Interviewer: The target is pyridoxine/pyridoxamine 5'-phosphate oxidase from Acidothermus cellulolyticus, with this sequence: MRHGTHTGSNPYAEAYVEVTAGGLAETDLAADPIEQFRRWLADAIRYNLPEPTAMVVATADADGRPSSRHVLLKSVDDGFVFFTNYRSRKGRDLSENPSASLCFPWFAIGRQVVVLGTVTKVTREETEEYFASRPRDSQCGAWSSENQSSVVPSRAWLDERYAEVAQRFAGVEHIPPPPFWGGFRVIPETVEFWQARPARMHDRLRYRRTADGERPWIIERLSP

The starting minibinder is: QSYYGFFEDGDSDTPEDAIKDLFKILLPLIKSIMGNPEALERVMDFFSPEQQEILRKVIEEAQ

Predicted structure:
């Protein structure tokens, strides 16, 4: 049986074969899905996947209307952390309905990770620390985008808004984060590790959080 | 173009800064083996020489 459809024309063809050749078994997995995620992230970095922390973040409003967009993961601790404009569509959705899905599309090496979880805001101290590390142009951009996702009059209006912000902070050594800007932490309830296998018999292994402190996670195999 | 313009949130000034951010996410994994020279050597060898140099800087800054 031949491997999946992209190995012959995929510029990552050797990496794909190397990564997927042995399959993925329950006994290969770390006890903790965060640790398992870090192992797979290390693989994505090694094989030079473009933007390995890029993830689709899916949210829904109180009525269940979904929305999604690409966001960069910035840190991982007990949860998955990203920073955004709290007044954006994703920010408003999460305020009304604190549930998110994160999807890491590592398909060039035959992999995907999907995280489902509950969202909380990070502390202001965490936001201040992260914001201070960002380039000054990015800091001004955050201030210029108070109503991210909203309709604006024109490109020129945006350029003028940015110029006003840059002048406002001229001579200011440390630009503080806007009050409408900060981090979210997604606390995982499930984490699915997906790895390609011939004949679409993919390995799908999902961690599910339990109420048992001695065994906080169980691993379940899902139908491909 | 695809690395800075496609993401609603998240950016970096340089490609090196982007790679440093990646390695910072891996720090807990790396720290768990820092006391074992053989394990640390295998992890360093897992990455390219250019990646190793950046990872070394991230490790130093975390100490």
């Amino acid at each position: 049986m031949r491997h999946g459809t992209h190995t012959g024309s995929n510029p990552y063809a050797e990496a794909y074969v190397e990564v997927t050749a042995g399959g993925l078994a329950e006994t290969d997995l770390a006890a903790d899905p965060i640790e398992q995620f870090r192992r797979w992230l290390a693989d994505a970095i090694r094989y030079n996947l473009p933007e390995p922390t890029a993830m689709v973040v899916a949210t829904a409003d109180a009525d269940g209307r979904p929305s999604s967009r690409h966001v960069l993961l910035k840190s991982v601790d007990d949860g998955f952390v990203f920073f955004t404009n709290y007044r954006s569509r994703k920010g408003r959705d999460l305020s009304e309905n604190p549930s998110a899905s994160l999807c890491f599309p590592w398909f060039a090496i035959g992999r995907q990770v999907v995280v489902l979880g509950t969202v909380t805001k990070v502390t202001r101290e965490e936001t201040e620390e992260y914001f201070a590390s960002r380039p000054r142009d990015s800091q001004c951009g955050a201030w210029s985008s108070e109503n991210q996702s909203s309709v604006v009059p024109s490109r020129a209006w945006l350029d003028e808004r940015y110029a006003e912000v840059a002048q406002r902070f001229a001579g200011v050594e440390h630009i503080p984060p806007p009050p409408f800007w900060g981090g979210f932490r997604v606390i995982p309830e499930t984490v699915e590790f997906w790895q390609a296998r011939p004949a679409r018999m993919h390995d799908r292994l999902r961690y599910r959080r339990t109420a048992d402190g001695e065994r906080p996670w169980i691993i379940e195999r899902l139908s491909p | 173009q695809s690395y800075y313009g496609f993401f609603e949130d998240g950016d970096s000034d340089t490609p090196e800064d982007a790679i440093k951010d990646l390695f910072k996410i891996l720090l807990p994994l790396i720290k768990s083996i820092m006391g074992n020279p053989e394990a640390l050597e295998r992890v360093m060898d897992f990455f390219s020489p250019e990646q190793q140099e950046i990872l070394r800087k991230v490790i130093e800054e975390a100490q």

All structures here are computed, so every effect on binding is a prediction rather than a measurement.

What happens when the binder takes I25->W in helix 1 together with F47->W in a loop?

Designer: The pair is predicted to be deleterious, so the starting design remains the reference, the best design so far. Neither version is placed reliably on the target, and the effects of the two tryptophans cannot be separated.

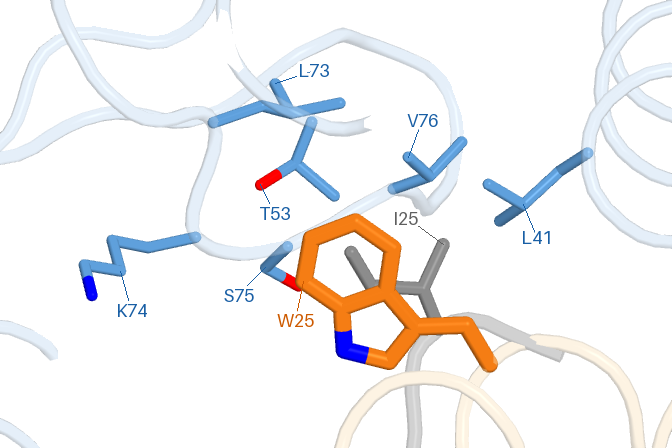
Binder substitution I25->W is shown with the old side chain gray, the new one orange, and target residues including L41, L73 and V76 blue. Dashes in these pictures mark polar contacts in a single prediction; only those that persist from model to model count as bonds in the text.

Interviewer: What about Y3->F, in the binder's opening loop?

Designer: Predicted binding is essentially unchanged, and the reference keeps tyrosine. The ring loses its hydroxyl, but where the binder sits remains uncertain.

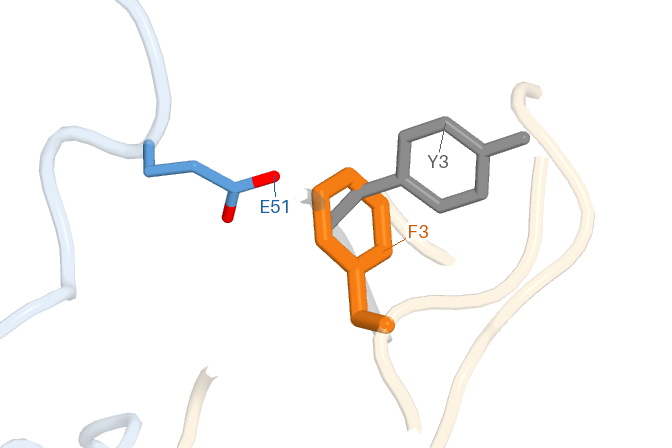
Y3->F appears with target E51, the old binder overlaid on the new pose.

Interviewer: And F23->E in helix 1?

Designer: Predicted affinity falls, so phenylalanine stays. A charged group replaces a hydrophobic ring, though there are no dependable contacts to explain the loss.

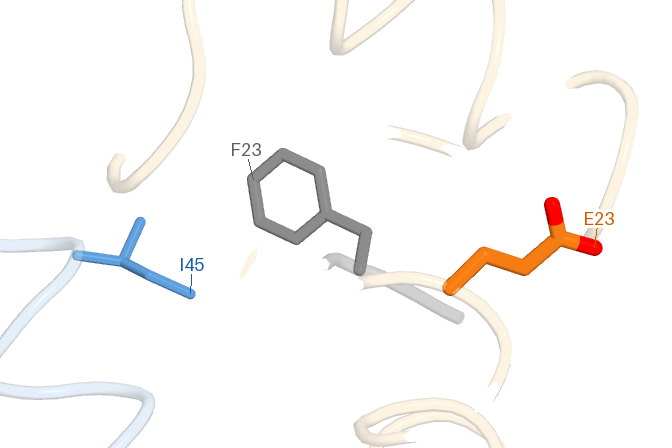
F23->E is shown with target I45.

Interviewer: How does L29->K fare, further along that helix?

Designer: It is predicted to destabilize the complex and is dropped. Lysine adds a positive charge, but the binding geometry is too uncertain to say what it meets.

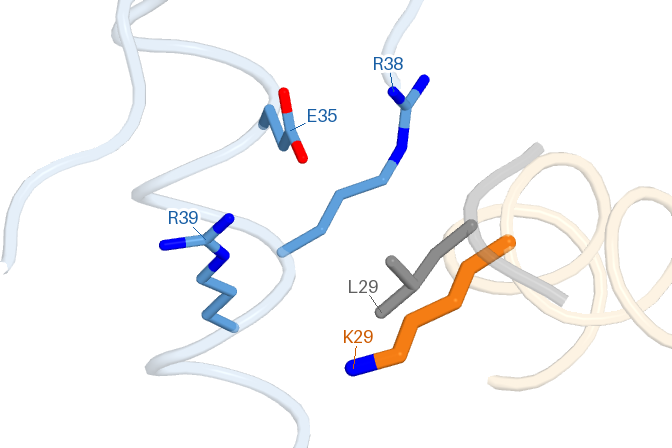
L29->K is shown with target E35, R38 and R39.

Interviewer: What does the loop substitution G10->S do?

Designer: It is predicted to be neutral and is not kept. Serine allows less backbone freedom than glycine, yet the binder still has no well-defined placement.

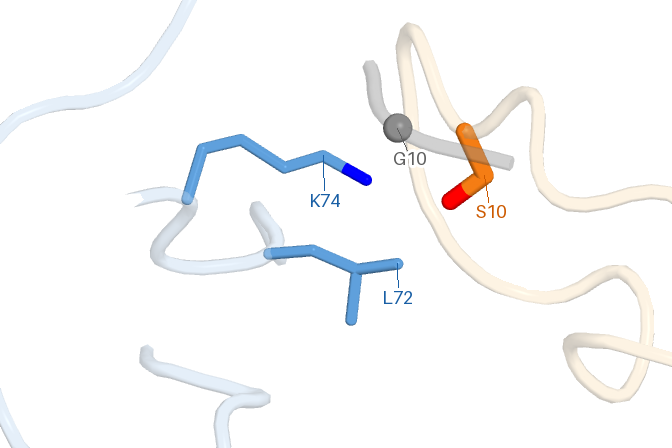
G10->S appears with target L72 and K74.

Interviewer: And P28->N in helix 1?

Designer: Predicted binding is reduced, so proline stays. Its ring may help shape the local backbone, but that is a guess without a trustworthy model of the complex.

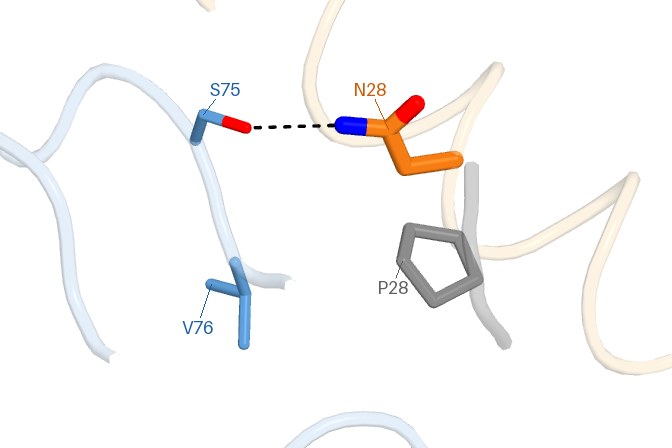
P28->N appears with target S75 and V76, the old binder overlaid on the new pose.

Interviewer: What about L26->Y in the same helix?

Designer: This variant is predicted to be deleterious, and the starting design is still the reference. Tyrosine is larger and more polar than leucine, but the docking is too doubtful to show whether either matters.

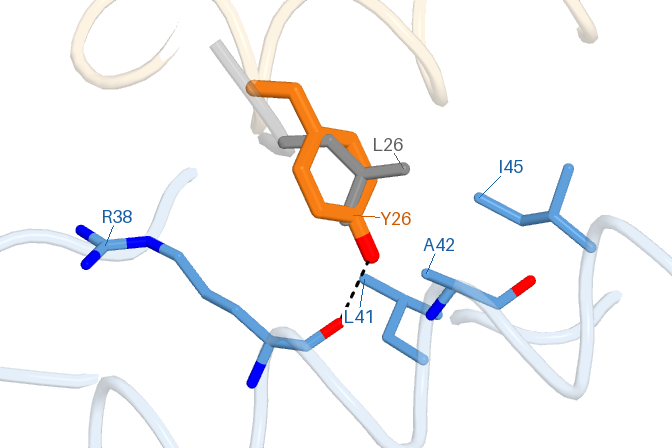
L26->Y is shown with target R38, L41, A42 and I45.

Interviewer: What comes of I19->L, also in helix 1?

Designer: Predicted affinity rises, and this variant becomes the reference. The binder now takes a credible position, in which its L19 only grazes target I45. So slight a contact hardly explains the gain. Leucine generally suits helices better than the beta-branched isoleucine, so it may help by supporting the binder's fold.

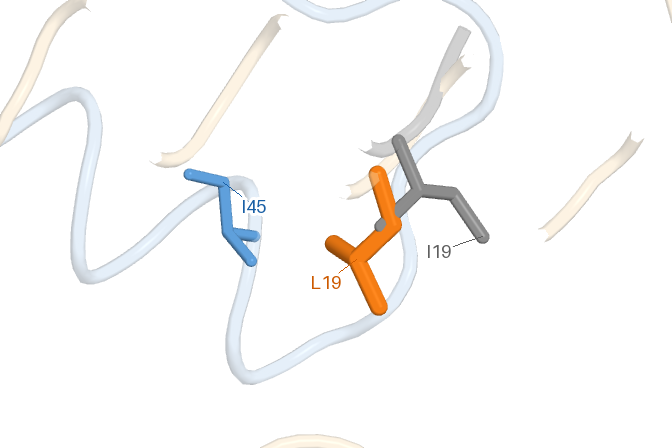
I19->L is shown with target I45.

Interviewer: Starting from that reference, what does L26->F do in helix 1?

Designer: It is predicted to destabilize the complex, so leucine stays. Either side chain rests against target R38, L41, A42 and I45. With phenylalanine, however, target R38 loses its hydrogen bond to the backbone of binder I25 and its packing with binder P28 and L29.

Salt bridges form from binder D11 to target K74 and from binder D21 to target R134, and binder I25 reaches target L73, but these do not compensate. An aromatic ring may be too bulky to let the helix seat properly, which would also fit the tyrosine result.

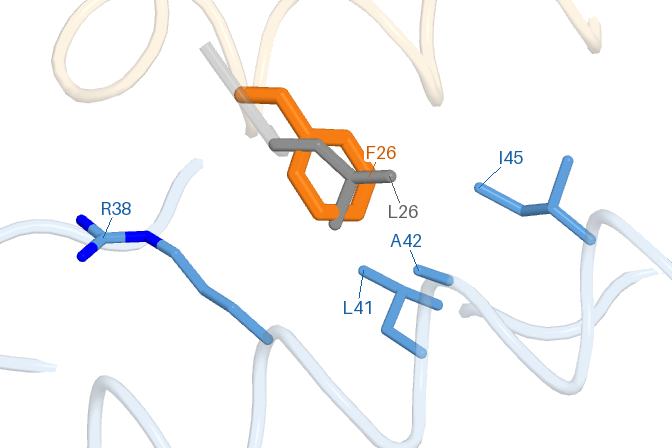
L26->F is shown with target R38, L41, A42 and I45.

Interviewer: How about L29->S in that helix?

Designer: Predicted binding is improved, and serine joins the reference. Binder L29 lies against target R38, whereas S29 hydrogen-bonds to target E35. Binder I25 also gains contact with target L73. This charged stretch of target helix seems to suit a small hydroxyl group better than a hydrophobic leucine. The earlier lysine, though polar, is long and might be repelled by target R38.

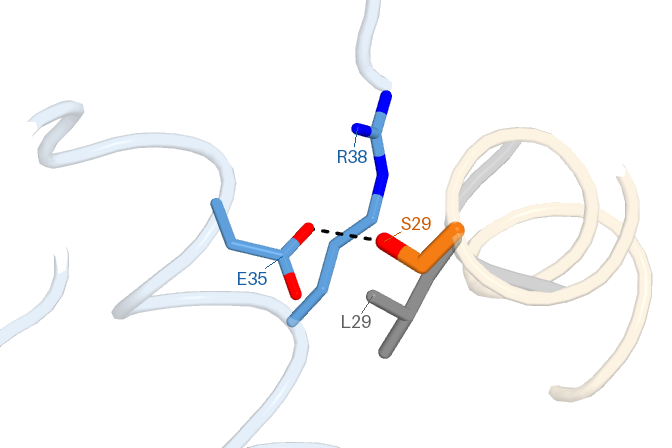
L29->S appears with target E35 and R38.

Interviewer: What happens with F46->Y in helix 2?

Designer: It is predicted to stabilize the complex and is carried forward. Phenylalanine sits against target A42, D43 and R46. Tyrosine keeps the packing with D43 and R46, and adds a hydrogen bond to D43 and a backbone hydrogen bond with R46. The likely advantage is a hydroxyl that can pair with the carboxylate while the ring still covers the surface. Elsewhere, binder D9 gains a backbone pairing with target L72, while binder I25 loses touch with target L73.

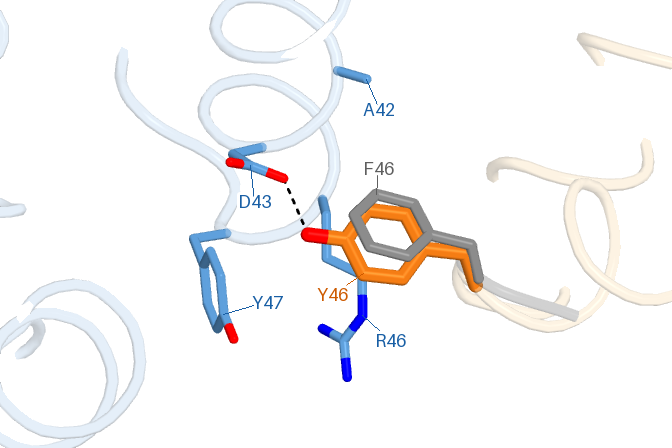
F46->Y is shown with target A42, D43, R46 and Y47.

Interviewer: And D11->P, in the loop before helix 1?

Designer: Predicted binding is about the same, so the reference keeps aspartate. Binder D11 forms a salt bridge with target R134 and a hydrogen bond to S138, while proline merely brushes target E51, L72 and R134.

Its neighbors change partners too. Binder E8 gives up target R69 and H70 for a hydrogen bond to T84, and binder D9 trades its backbone pairing with target L72 for a salt bridge with K74. These gains and losses may roughly cancel.

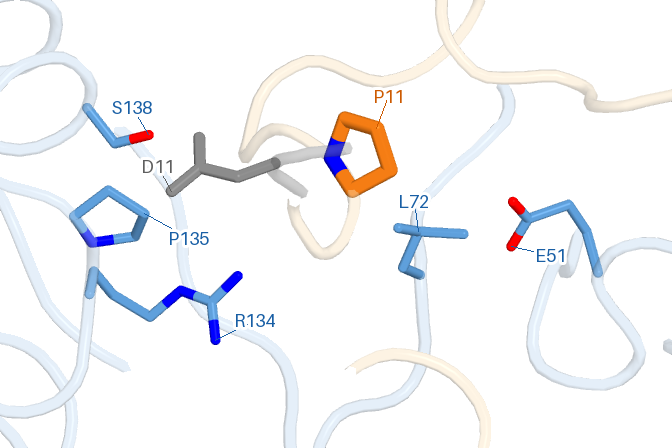
D11->P appears with target E51, L72, R134, P135 and S138.

Interviewer: What about D9->G in that loop, combined with L22->Q in helix 1?

Designer: Together they are predicted to be beneficial, and both enter the reference. Binder D9 has hydrogen bonds to target T84 and Q148, a salt bridge with K90 and the backbone pairing with L72. Glycine replaces these with a backbone hydrogen bond to target K74. Binder E8 leaves target R69, H70 and Q148, takes over the bonds to L72 and T84, and settles against V71.

Binder Q22 lies against target I45, P52 and T53, just as leucine does. Glycine's flexibility may let the loop fit the target strand better, but neither substitution appears alone, so neither can take the credit.

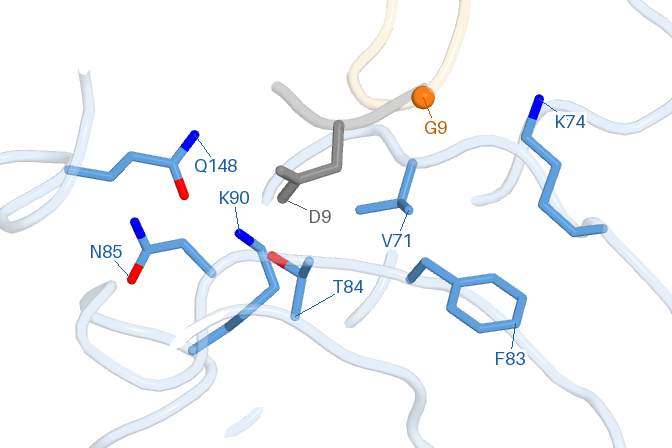
D9->G is shown with target residues including V71, K74, T84, K90 and Q148.

Interviewer: How do the loop substitutions F7->Y and G10->S do together?

Designer: They are predicted to be neutral, and neither is kept. Both rings at binder position 7 nestle against target E51, A54, H70 and L72, and the added hydroxyl finds no hydrogen bond on the target. Binder G10 skims target L72, and serine adds only a glancing contact with E51. That fits the neutral result for G10->S alone.

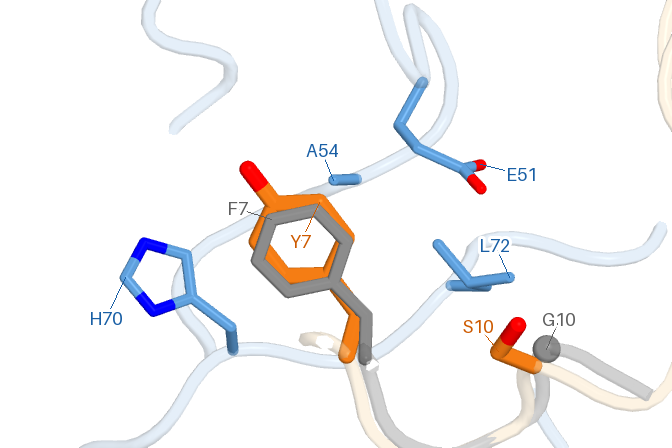
F7->Y and G10->S appear with target E51, A54, H70 and L72.

Interviewer: And L26->F in helix 1 of the current reference?

Designer: Predicted affinity falls, and leucine is retained. Both side chains again meet target R38, L41, A42 and I45, but with phenylalanine, target R38 loses its links to the backbone of binder I25 and to binder P28. The hydrogen bond from binder S29 to target E35 also goes. Binder Y3 gains contact with target P50, while binder K24 comes near the like-charged target R134. As before, extra bulk seems to disturb the surrounding contacts.

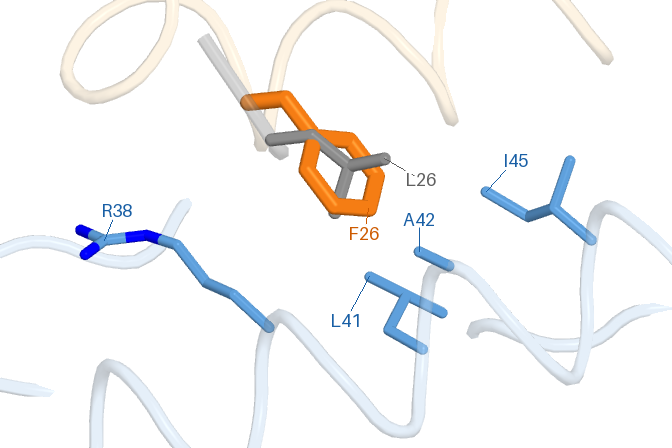
L26->F is shown with target R38, L41, A42 and I45.

Interviewer: Which design is best overall?

Designer: The one carrying D9->G, I19->L, L22->Q, L29->S and F46->Y. Its predicted binding is greatly improved over the start, and its interface is modeled with confidence. Its sequence is: QSYYGFFEGGDSDTPEDALKDQFKILLPSIKSIMGNPEALERVMDYFSPEQQEILRKVIEEAQ

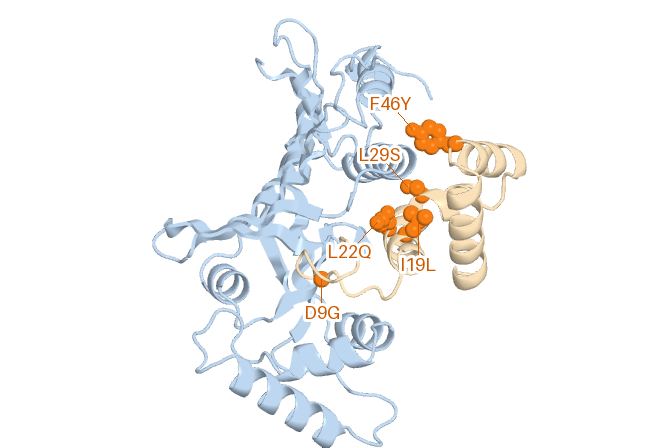
The whole final complex is shown with the target pale blue, the binder pale orange, and side chains that differ from the start as orange spheres.

Interviewer: What does this target want from a binder?

Designer: The predictions favor a hydrophobic center with polar edges. In the center, binder F23, L26 and F47 gather around target I45, while binder I25 reaches target L41, T53, L73, K74 and V76. Leucine is preferred at binder position 26, and also at 19, perhaps for the fold's sake.

At the edges, they favor a small hydrogen-bonding serine at binder position 29, facing target E35 and R38, and tyrosine at 46, facing target D43. The binder's loop offers an aromatic F7 to target H70 and L72, and the backbones of binder E8 and G9 bond to target L72 and K74, although G9 is supported only in combination with Q22. Acidic binder residues complete the interface, with E8 meeting target K90, and D11 and D21 meeting target R134, though proline can replace D11 at little predicted cost.

The predictions argue most consistently against aromatic side chains at binder position 26, where phenylalanine disrupts neighboring contacts with target R38. They also disfavor F23->E, P28->N, L29->K and the paired tryptophans at 25 and 47, though those variants lack a reliable structure to show why.